The target is a DUF4878 domain-containing protein from Neisseriaceae, possibly represented here by a single domain. The site considered is a largely helical surface, bordered by loops, part of a strand and the chain's C-terminal end.

Target sequence: MHKMFKWLAVAVVSGVLAACGGGGGSSPESAAKTFVEKSYQGDADAVVAMIHIPEEDKKPGVEEVISGKIKAGVAEQKDYAEKQNGVAEITTEPAQVSPNDSKRATVNVQIKFKNDKTRQDRVRLIEVDGNWKINL

The binder is a nanobody, with variable loops CDR1, CDR2 and CDR3, and it starts as: QVQLVESGGGMVQPGGSLRLSCAASGFNFKSNNMSWVRRAPGKGPEWVSSIRFFPPSPLYADSVKGRFTISRDNAKNTLYLQMNSLKPEDTALYYCAKDRGDSRYGSLDWGQGTQVTVSS

In silico complex, binder last:
Amino acid sequence: MHKMFKWLAVAVVSGVLAACGGGGGSSPESAAKTFVEKSYQGDADAVVAMIHIPEEDKKPGVEEVISGKIKAGVAEQKDYAEKQNGVAEITTEPAQVSPNDSKRATVNVQIKFKNDKTRQDRVRLIEVDGNWKINL
Amino acid sequence: QVQLVESGGGMVQPGGSLRLSCAASGFNFKSNNMSWVRRAPGKGPEWVSSIRFFPPSPLYADSVKGRFTISRDNAKNTLYLQMNSLKPEDTALYYCAKDRGDSRYGSLDWGQGTQVTVSS
């Protein structure tokens, strides 16, 4: 039964990634993919829900300001996608986890549109209570 | 320390124009995204406009799009907001804000504000 070590490693990783936190993803890749999907769909509320605001930035009204900026940016991404006849495919490269902080990662996301144009988005993420959220 | 000093506010009639300025110091202005935020009486802060440092790409709230123009002068470390076709609902304290960090959507440091009053 050589799988005891592998089971413990999987359980530890799954436990960290699966903790309840709302608005995030179980892996940095899945969170980044969802963020990009929702952005190009124009789902501003879903995108805002994925954003992590550090404690030092929780000043009165900062969340409302960030929400306004996100809504404007998401609207422009939706308009761009519509001009390219819609999104055809979204794929992620493997997460690049920070060597100095395992709770921080960067994911490169590739977007192919139905007119064959492409984009690459770089998404920064932070793990908060077992959920990967967008790190602004 | 980051310092942001807004000016150019005042009283104006509906349909009028004002140009706000923000003098920035204590940070590398040309390498930071900048924003305008406003606070109407009895209300929370509202994002108005942002401009990226490179490429300098503006974004606007729907409520001001087509009427307001954000711009920057990196040589003078100054942010501007040209406000045209002003309405009573534009009455607010206007803050200049610096995006913190290196992210596209980072947090804000902001100044003391300049009052804009639009009334007959």

Residues are numbered sequentially along each chain, not by an antibody scheme. All structures and binding outcomes here come from computation rather than measurement.

We begin with Ser103Gly in CDR3. The starting design cannot be placed reliably on the target, so the serine's contacts are unknown. The change is predicted to favor binding, and this mutant becomes the current lead. Gly103 makes a backbone hydrogen bond to target Asn135. Glycine allows backbone angles that other residues resist, which may let the loop settle here.

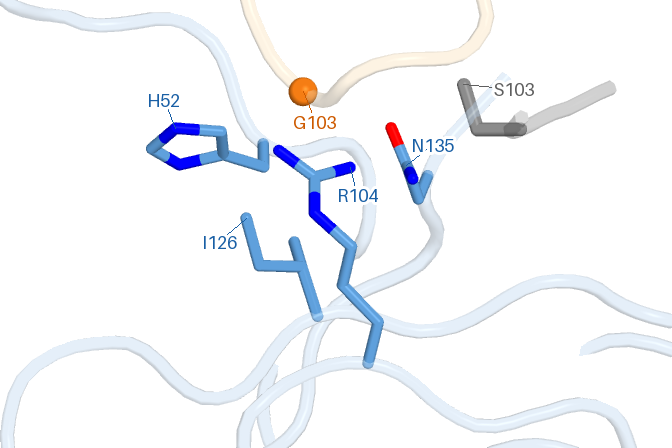
Ser103Gly near target His52, Arg104 and Asn135, with the old side chain gray, the new residue orange and the target blue. Here and below, any dashes link polar atoms that lie close in one sampled model; the text goes by what most predictions agree on, which may be fewer bonds.

Asp102Ser replaces a CDR3 aspartate that has a backbone hydrogen bond to target Arg104. The computed outcome is essentially no change, and the current lead stays. Ser102 only grazes target Arg124 and Leu136, suggesting that the aspartate is dispensable.

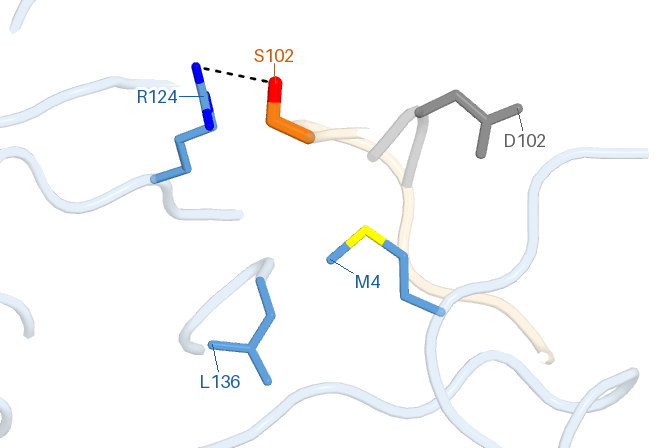
Asp102Ser, with target Met4, Arg124 and Leu136.

Arg52Ser+Gly106Leu alters a CDR2 arginine with no lasting target contact and a CDR3 glycine that brushes target Asp57 and Val62. The mutant is predicted to outperform the current lead and replaces it. The pose shifts: Leu106 rests against target Val65 and Lys69, and binder Tyr105 gains contact with target Pro54 and Asp57. Ser52 finds no steady partner. Added hydrophobic packing is a plausible cause, although this pair does not separate the changes.

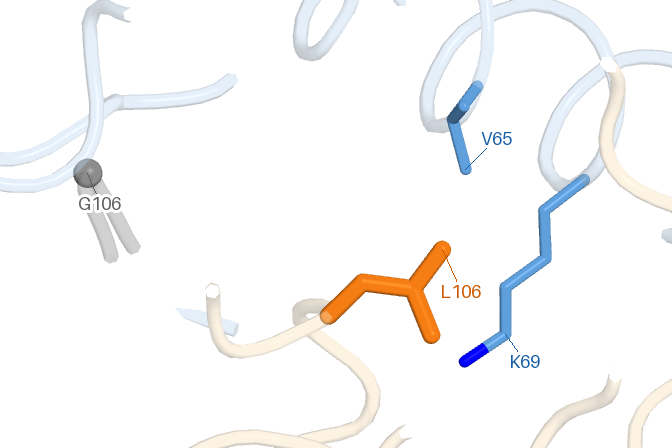
Gly106Leu, with target Val65 and Lys69.

In Leu59Asn+Tyr105Lys, the outgoing CDR2 leucine lies against target Ala72, Gly73 and Glu76, and the CDR3 tyrosine against target Ile53, Pro54, Asp57 and Ile66. Binding is expected to be far looser, and the mutant is dropped. No reliable pose remains. Both changes put polar groups where packing side chains were, so either could be responsible.

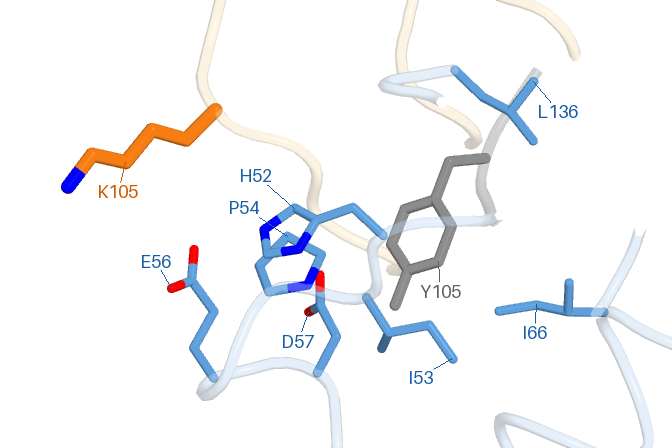
Tyr105Lys, with target Ile53, Pro54, Asp57 and Ile66.

Leu59Ser changes only that leucine, which covers target Ala72, Gly73 and Glu76. It would seem to leave predicted affinity far lower, so Leu59 stays. Again the binder cannot be placed with confidence. Alanine and glycine leave a shallow patch on a helix, which leucine can cover but serine is probably too short and polar to fill.

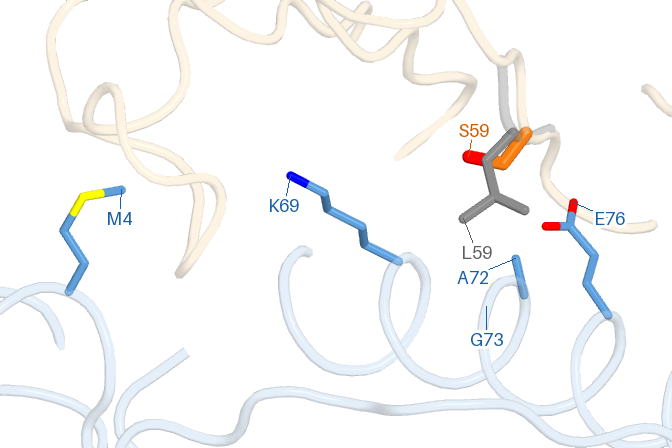
Leu59Ser, with target Lys69, Ala72, Gly73 and Glu76.

Ser57Thr+Arg104Lys changes a CDR2 serine with no stable contact and the binder's Arg104 in CDR3, whose backbone hydrogen-bonds to that of target Leu136. In the model, the pair makes for a roughly unchanged binder and is not kept. The pose moves, and Lys104 meets target Pro54 while binder Tyr105 leaves it, so gains and losses may cancel.

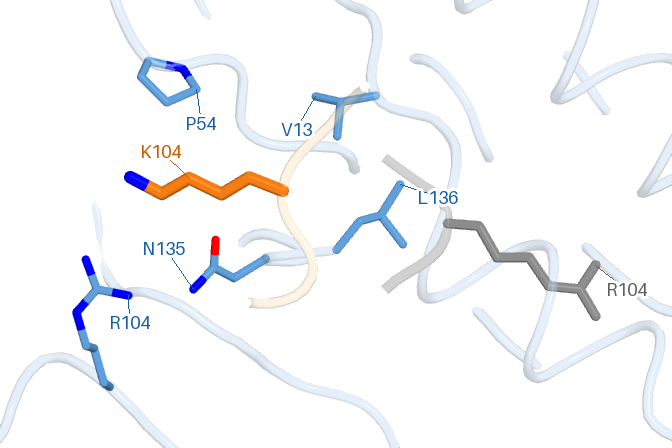
Binder Arg104Lys, with target Pro54, Arg104, Asn135 and Leu136.

Asp99Glu+Tyr105Gly lies within CDR3, where Asp99 forms a salt bridge with target Lys69 and Tyr105 contacts target Ile53, Pro54, Asp57 and Ile66. Applied to the current lead, the pair is predicted to favor binding and is carried forward. The longer Glu99 keeps the bridge and also lies along Lys69, while Gly105 makes a backbone hydrogen bond to target Asn135. Binder Gly103 gains a backbone hydrogen bond to target Arg104, and binder Leu106 and Ser107 settle against target Leu136 and Asp57, respectively. Removing the ring may let the loop sit closer, though the glutamate could also explain the gain.

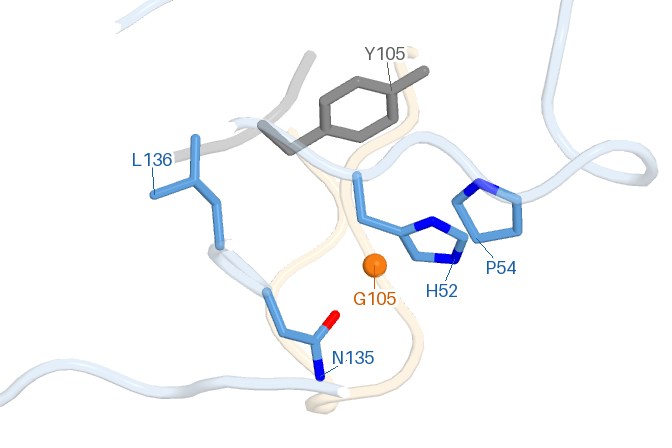
Tyr105Gly, with target His52, Pro54, Asn135 and Leu136.

Asn33Asp+Gly101Tyr replaces a CDR1 asparagine that grazes target Lys69 and a CDR3 glycine without a steady partner. The predicted outcome is a decline, and neither is kept. Asp33 forms a salt bridge with Lys69, and Tyr101 hydrogen-bonds to it. However, the pose shifts: despite some new packing, binder Val37 and Pro45 lose target Val65, and binder Leu59 loses target Gly73. The new polar bonds may not repay that disruption.

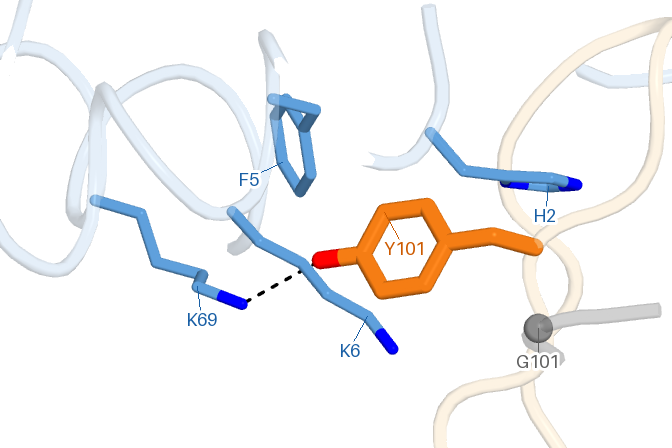
Gly101Tyr, with target His2, Phe5, Lys6 and Lys69.

Leu106Gly removes a CDR3 side chain that now rests on target Ile66 and Leu136. The mutant is computed to underperform the current lead and is set aside. Gly106 only skims target Asp57, the pose shifts, and binder Arg100 loses its salt bridge to that aspartate. The leucine probably anchors the loop as well as burying nonpolar surface.

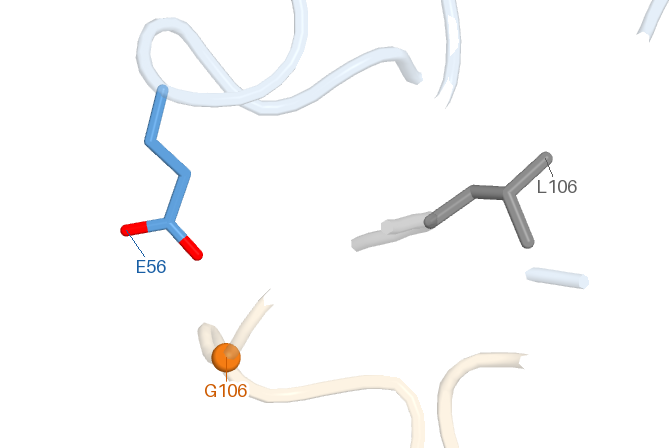
Leu106Gly, with target Glu56.

Leu106Met exchanges the same leucine, in contact with target Ile66 and Leu136, for a more flexible hydrophobic residue. Predicted binding is on par with the current lead, which stays. Met106 still lies against Ile66, suggesting that nonpolar bulk matters more here than exact shape.

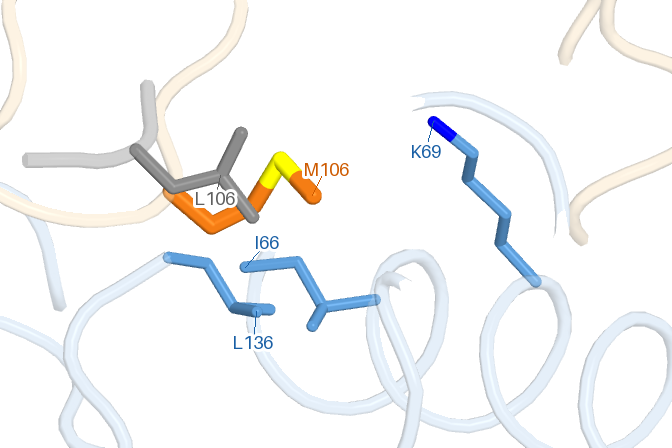
Leu106Met, with target Ile66, Lys69 and Leu136.

Pro56Gly replaces a CDR2 proline that makes no sustained target contact. It appears to leave modelled affinity where it was and is not adopted. Gly56 is equally uninvolved, so stiffness here probably matters little.

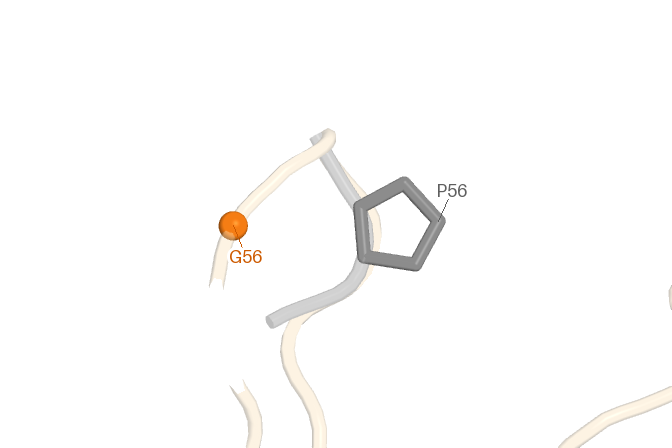
Pro56Gly, with no target residue near enough to draw.

Gly103Ala adds a methyl group where CDR3 makes backbone hydrogen bonds to target Arg104 and Asn135. This makes for a worse binder in the prediction, and glycine stays. In a shifted pose, Ala103 only brushes target Arg104 and Arg124, and binder Gly105 loses its bond to Asn135. As with the original serine, even a small side chain seems to hinder the loop's fit.

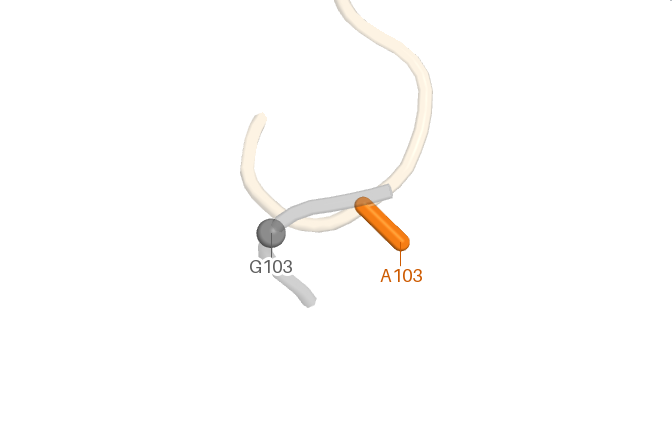
Gly103Ala, with no target residue within drawing range.

Leu59Trp puts a large ring where the CDR2 leucine meets target Ala72, Gly73 and Glu76. The change is predicted to disfavor binding and is discarded. Trp59 contacts target Val10, Lys69 and Ala72 and hydrogen-bonds to the Lys69 backbone, but the pose shifts and binder Ser50 loses its packing against that lysine. Taken with the serine result, this suggests that the patch selects for size as well as hydrophobicity.

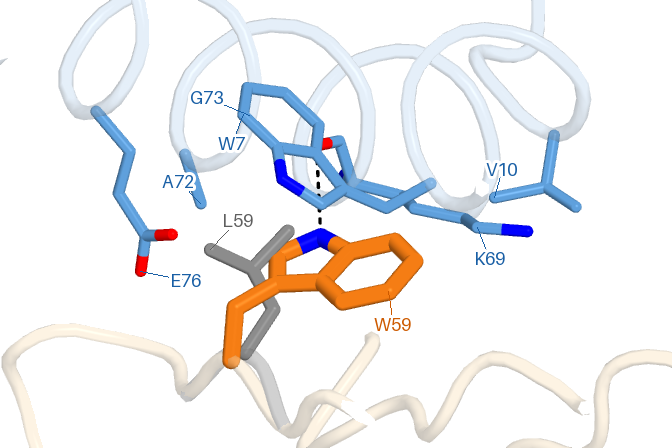
Leu59Trp, with target Val10, Lys69, Ala72, Gly73 and Glu76.

Pro58Thr replaces a CDR2 proline that has no regular target partner. The computed outcome is an improvement, and the mutant becomes the current lead. Thr58 makes only glancing contact with target Glu76, too little to explain the gain. Freeing the backbone beside binder Leu59 is one possibility.

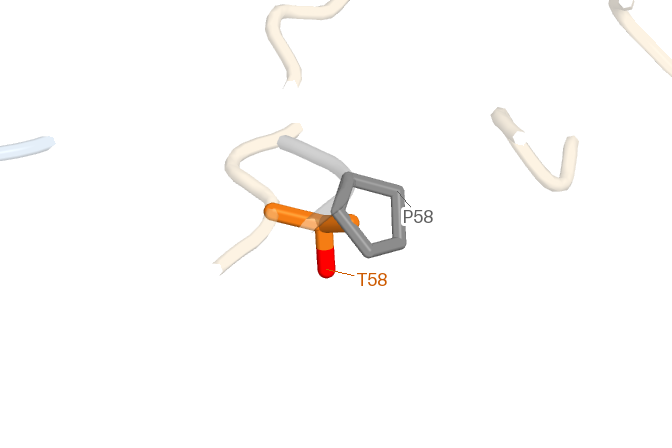
Pro58Thr, with no target residue close enough to show.

Arg100Asp+Gly101Ser changes CDR3 where Arg100 forms a salt bridge with target Asp57 and Gly101 lightly touches target Leu136. The mutant is predicted to underperform the current lead and is not kept. The pose shifts, and neither new residue holds a contact. Reversing the charge that faces Asp57 is the likelier cause, but the serine may contribute.

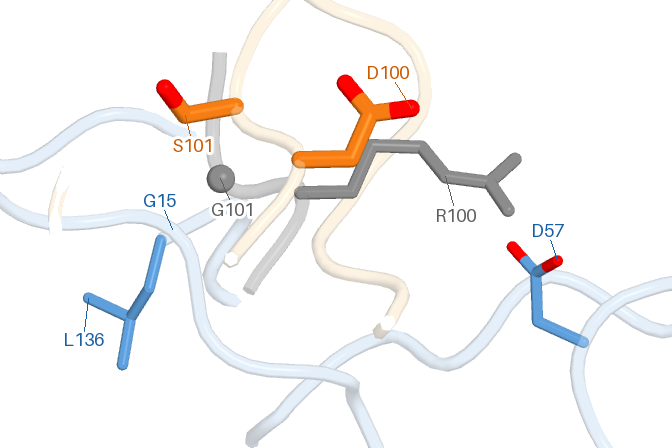
Arg100Asp+Gly101Ser, with target Gly15, Asp57 and Leu136.

Gly103Ser+Gly105Phe replaces CDR3 glycines that both make backbone hydrogen bonds to target Asn135, with Gly103 also bonding to target Arg104. Binding is expected to be looser, so the glycines remain. Phe105 packs against target Ile66 and Leu136, but Ser103 merely grazes target Arg124 and Leu136. The pose shifts, and binder Ser107 loses its hydrogen bond to target Asp57. Given the earlier results at position 103, the serine alone could account for the decline.

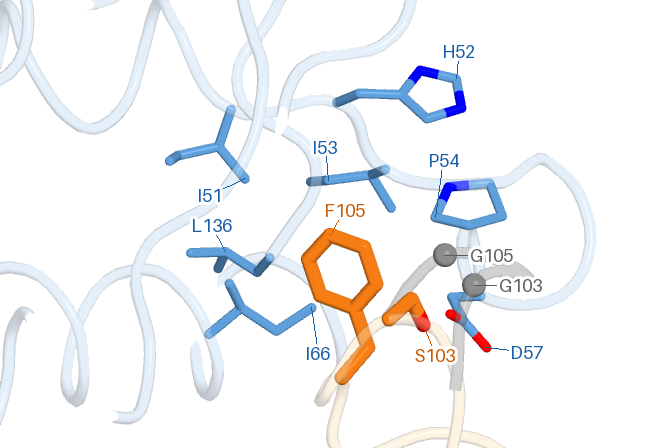
Gly103Ser+Gly105Phe, with target His52, Pro54, Asp57, Ile66 and Leu136.

Leu59Tyr+Gly101Lys replaces the CDR2 leucine on target Ala72, Gly73 and Glu76 and the CDR3 glycine that brushes target Leu136. The pair would seem to leave predicted affinity far lower and is rejected. Tyr59 scarcely reaches Glu76, and Lys101 finds no stable partner. Binder Pro45 loses target Val65, while binder Gly103 and Gly105 lose their bonds to target Asn135. A poorly fitting ring would agree with the tryptophan result, though the lysine's share is unknown.

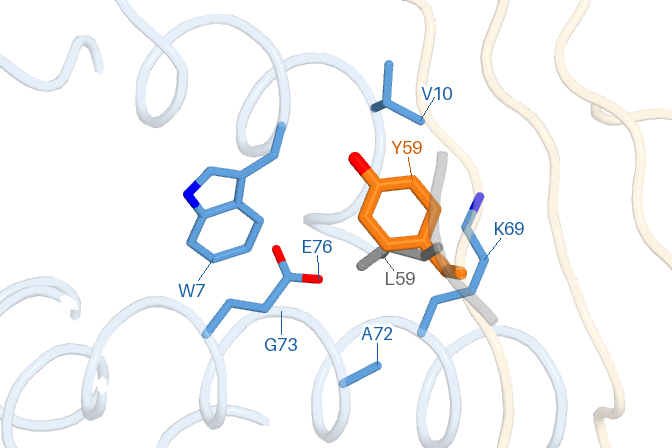
Leu59Tyr, with target Lys69, Ala72, Gly73 and Glu76.

The best design overall is therefore the lead established by Pro58Thr, carrying Arg52Ser+Pro58Thr+Asp99Glu+Ser103Gly+Tyr105Gly+Gly106Leu. It is predicted to bind far better than the starting nanobody, with moderate confidence in its modelled interface.

Final sequence: QVQLVESGGGMVQPGGSLRLSCAASGFNFKSNNMSWVRRAPGKGPEWVSSISFFPPSTLYADSVKGRFTISRDNAKNTLYLQMNSLKPEDTALYYCAKERGDGRGLSLDWGQGTQVTVSS

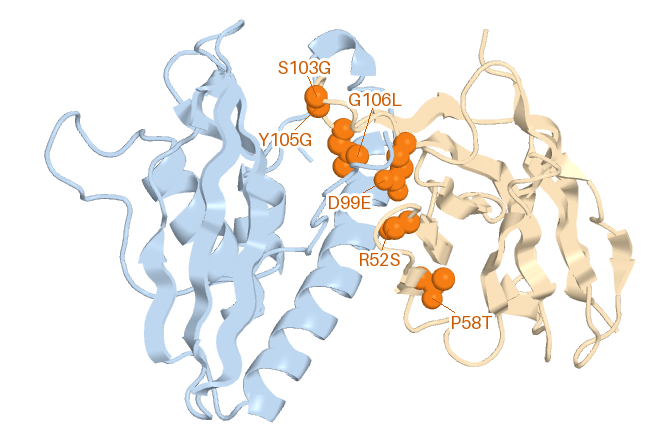
The final complex, with the target pale blue, the binder pale orange and side chains that differ from the start as orange spheres.

Against this target, the predictions favor medium-sized hydrophobic side chains on the helical surface. Binder position 59 does best with leucine over target Ala72, Gly73 and Glu76, and position 106 accepts leucine or methionine against target Ile66. The binder's framework residues Val37, Pro45, Trp47 and Trp110, along with CDR3 Leu108, gather around target Val65, although no mutant tests them.

The predictions also favor a close-fitting CDR3 backbone, with glycine at 103 and probably 105 bonding to target Asn135. Complementary charges accompany it: binder Glu99, Arg100 and Arg104 pair with target Lys69, Asp57 and Glu56, respectively, though none is tested alone. Threonine is preferred to proline at binder position 58, for unclear reasons.

In the binder, the models argue against small polar or bulky aromatic residues at 59, even a small side chain at 103, glycine at 106 and probably a negative charge at 100. They also caution against new contacts that come at the cost of existing packing on the target's helical face.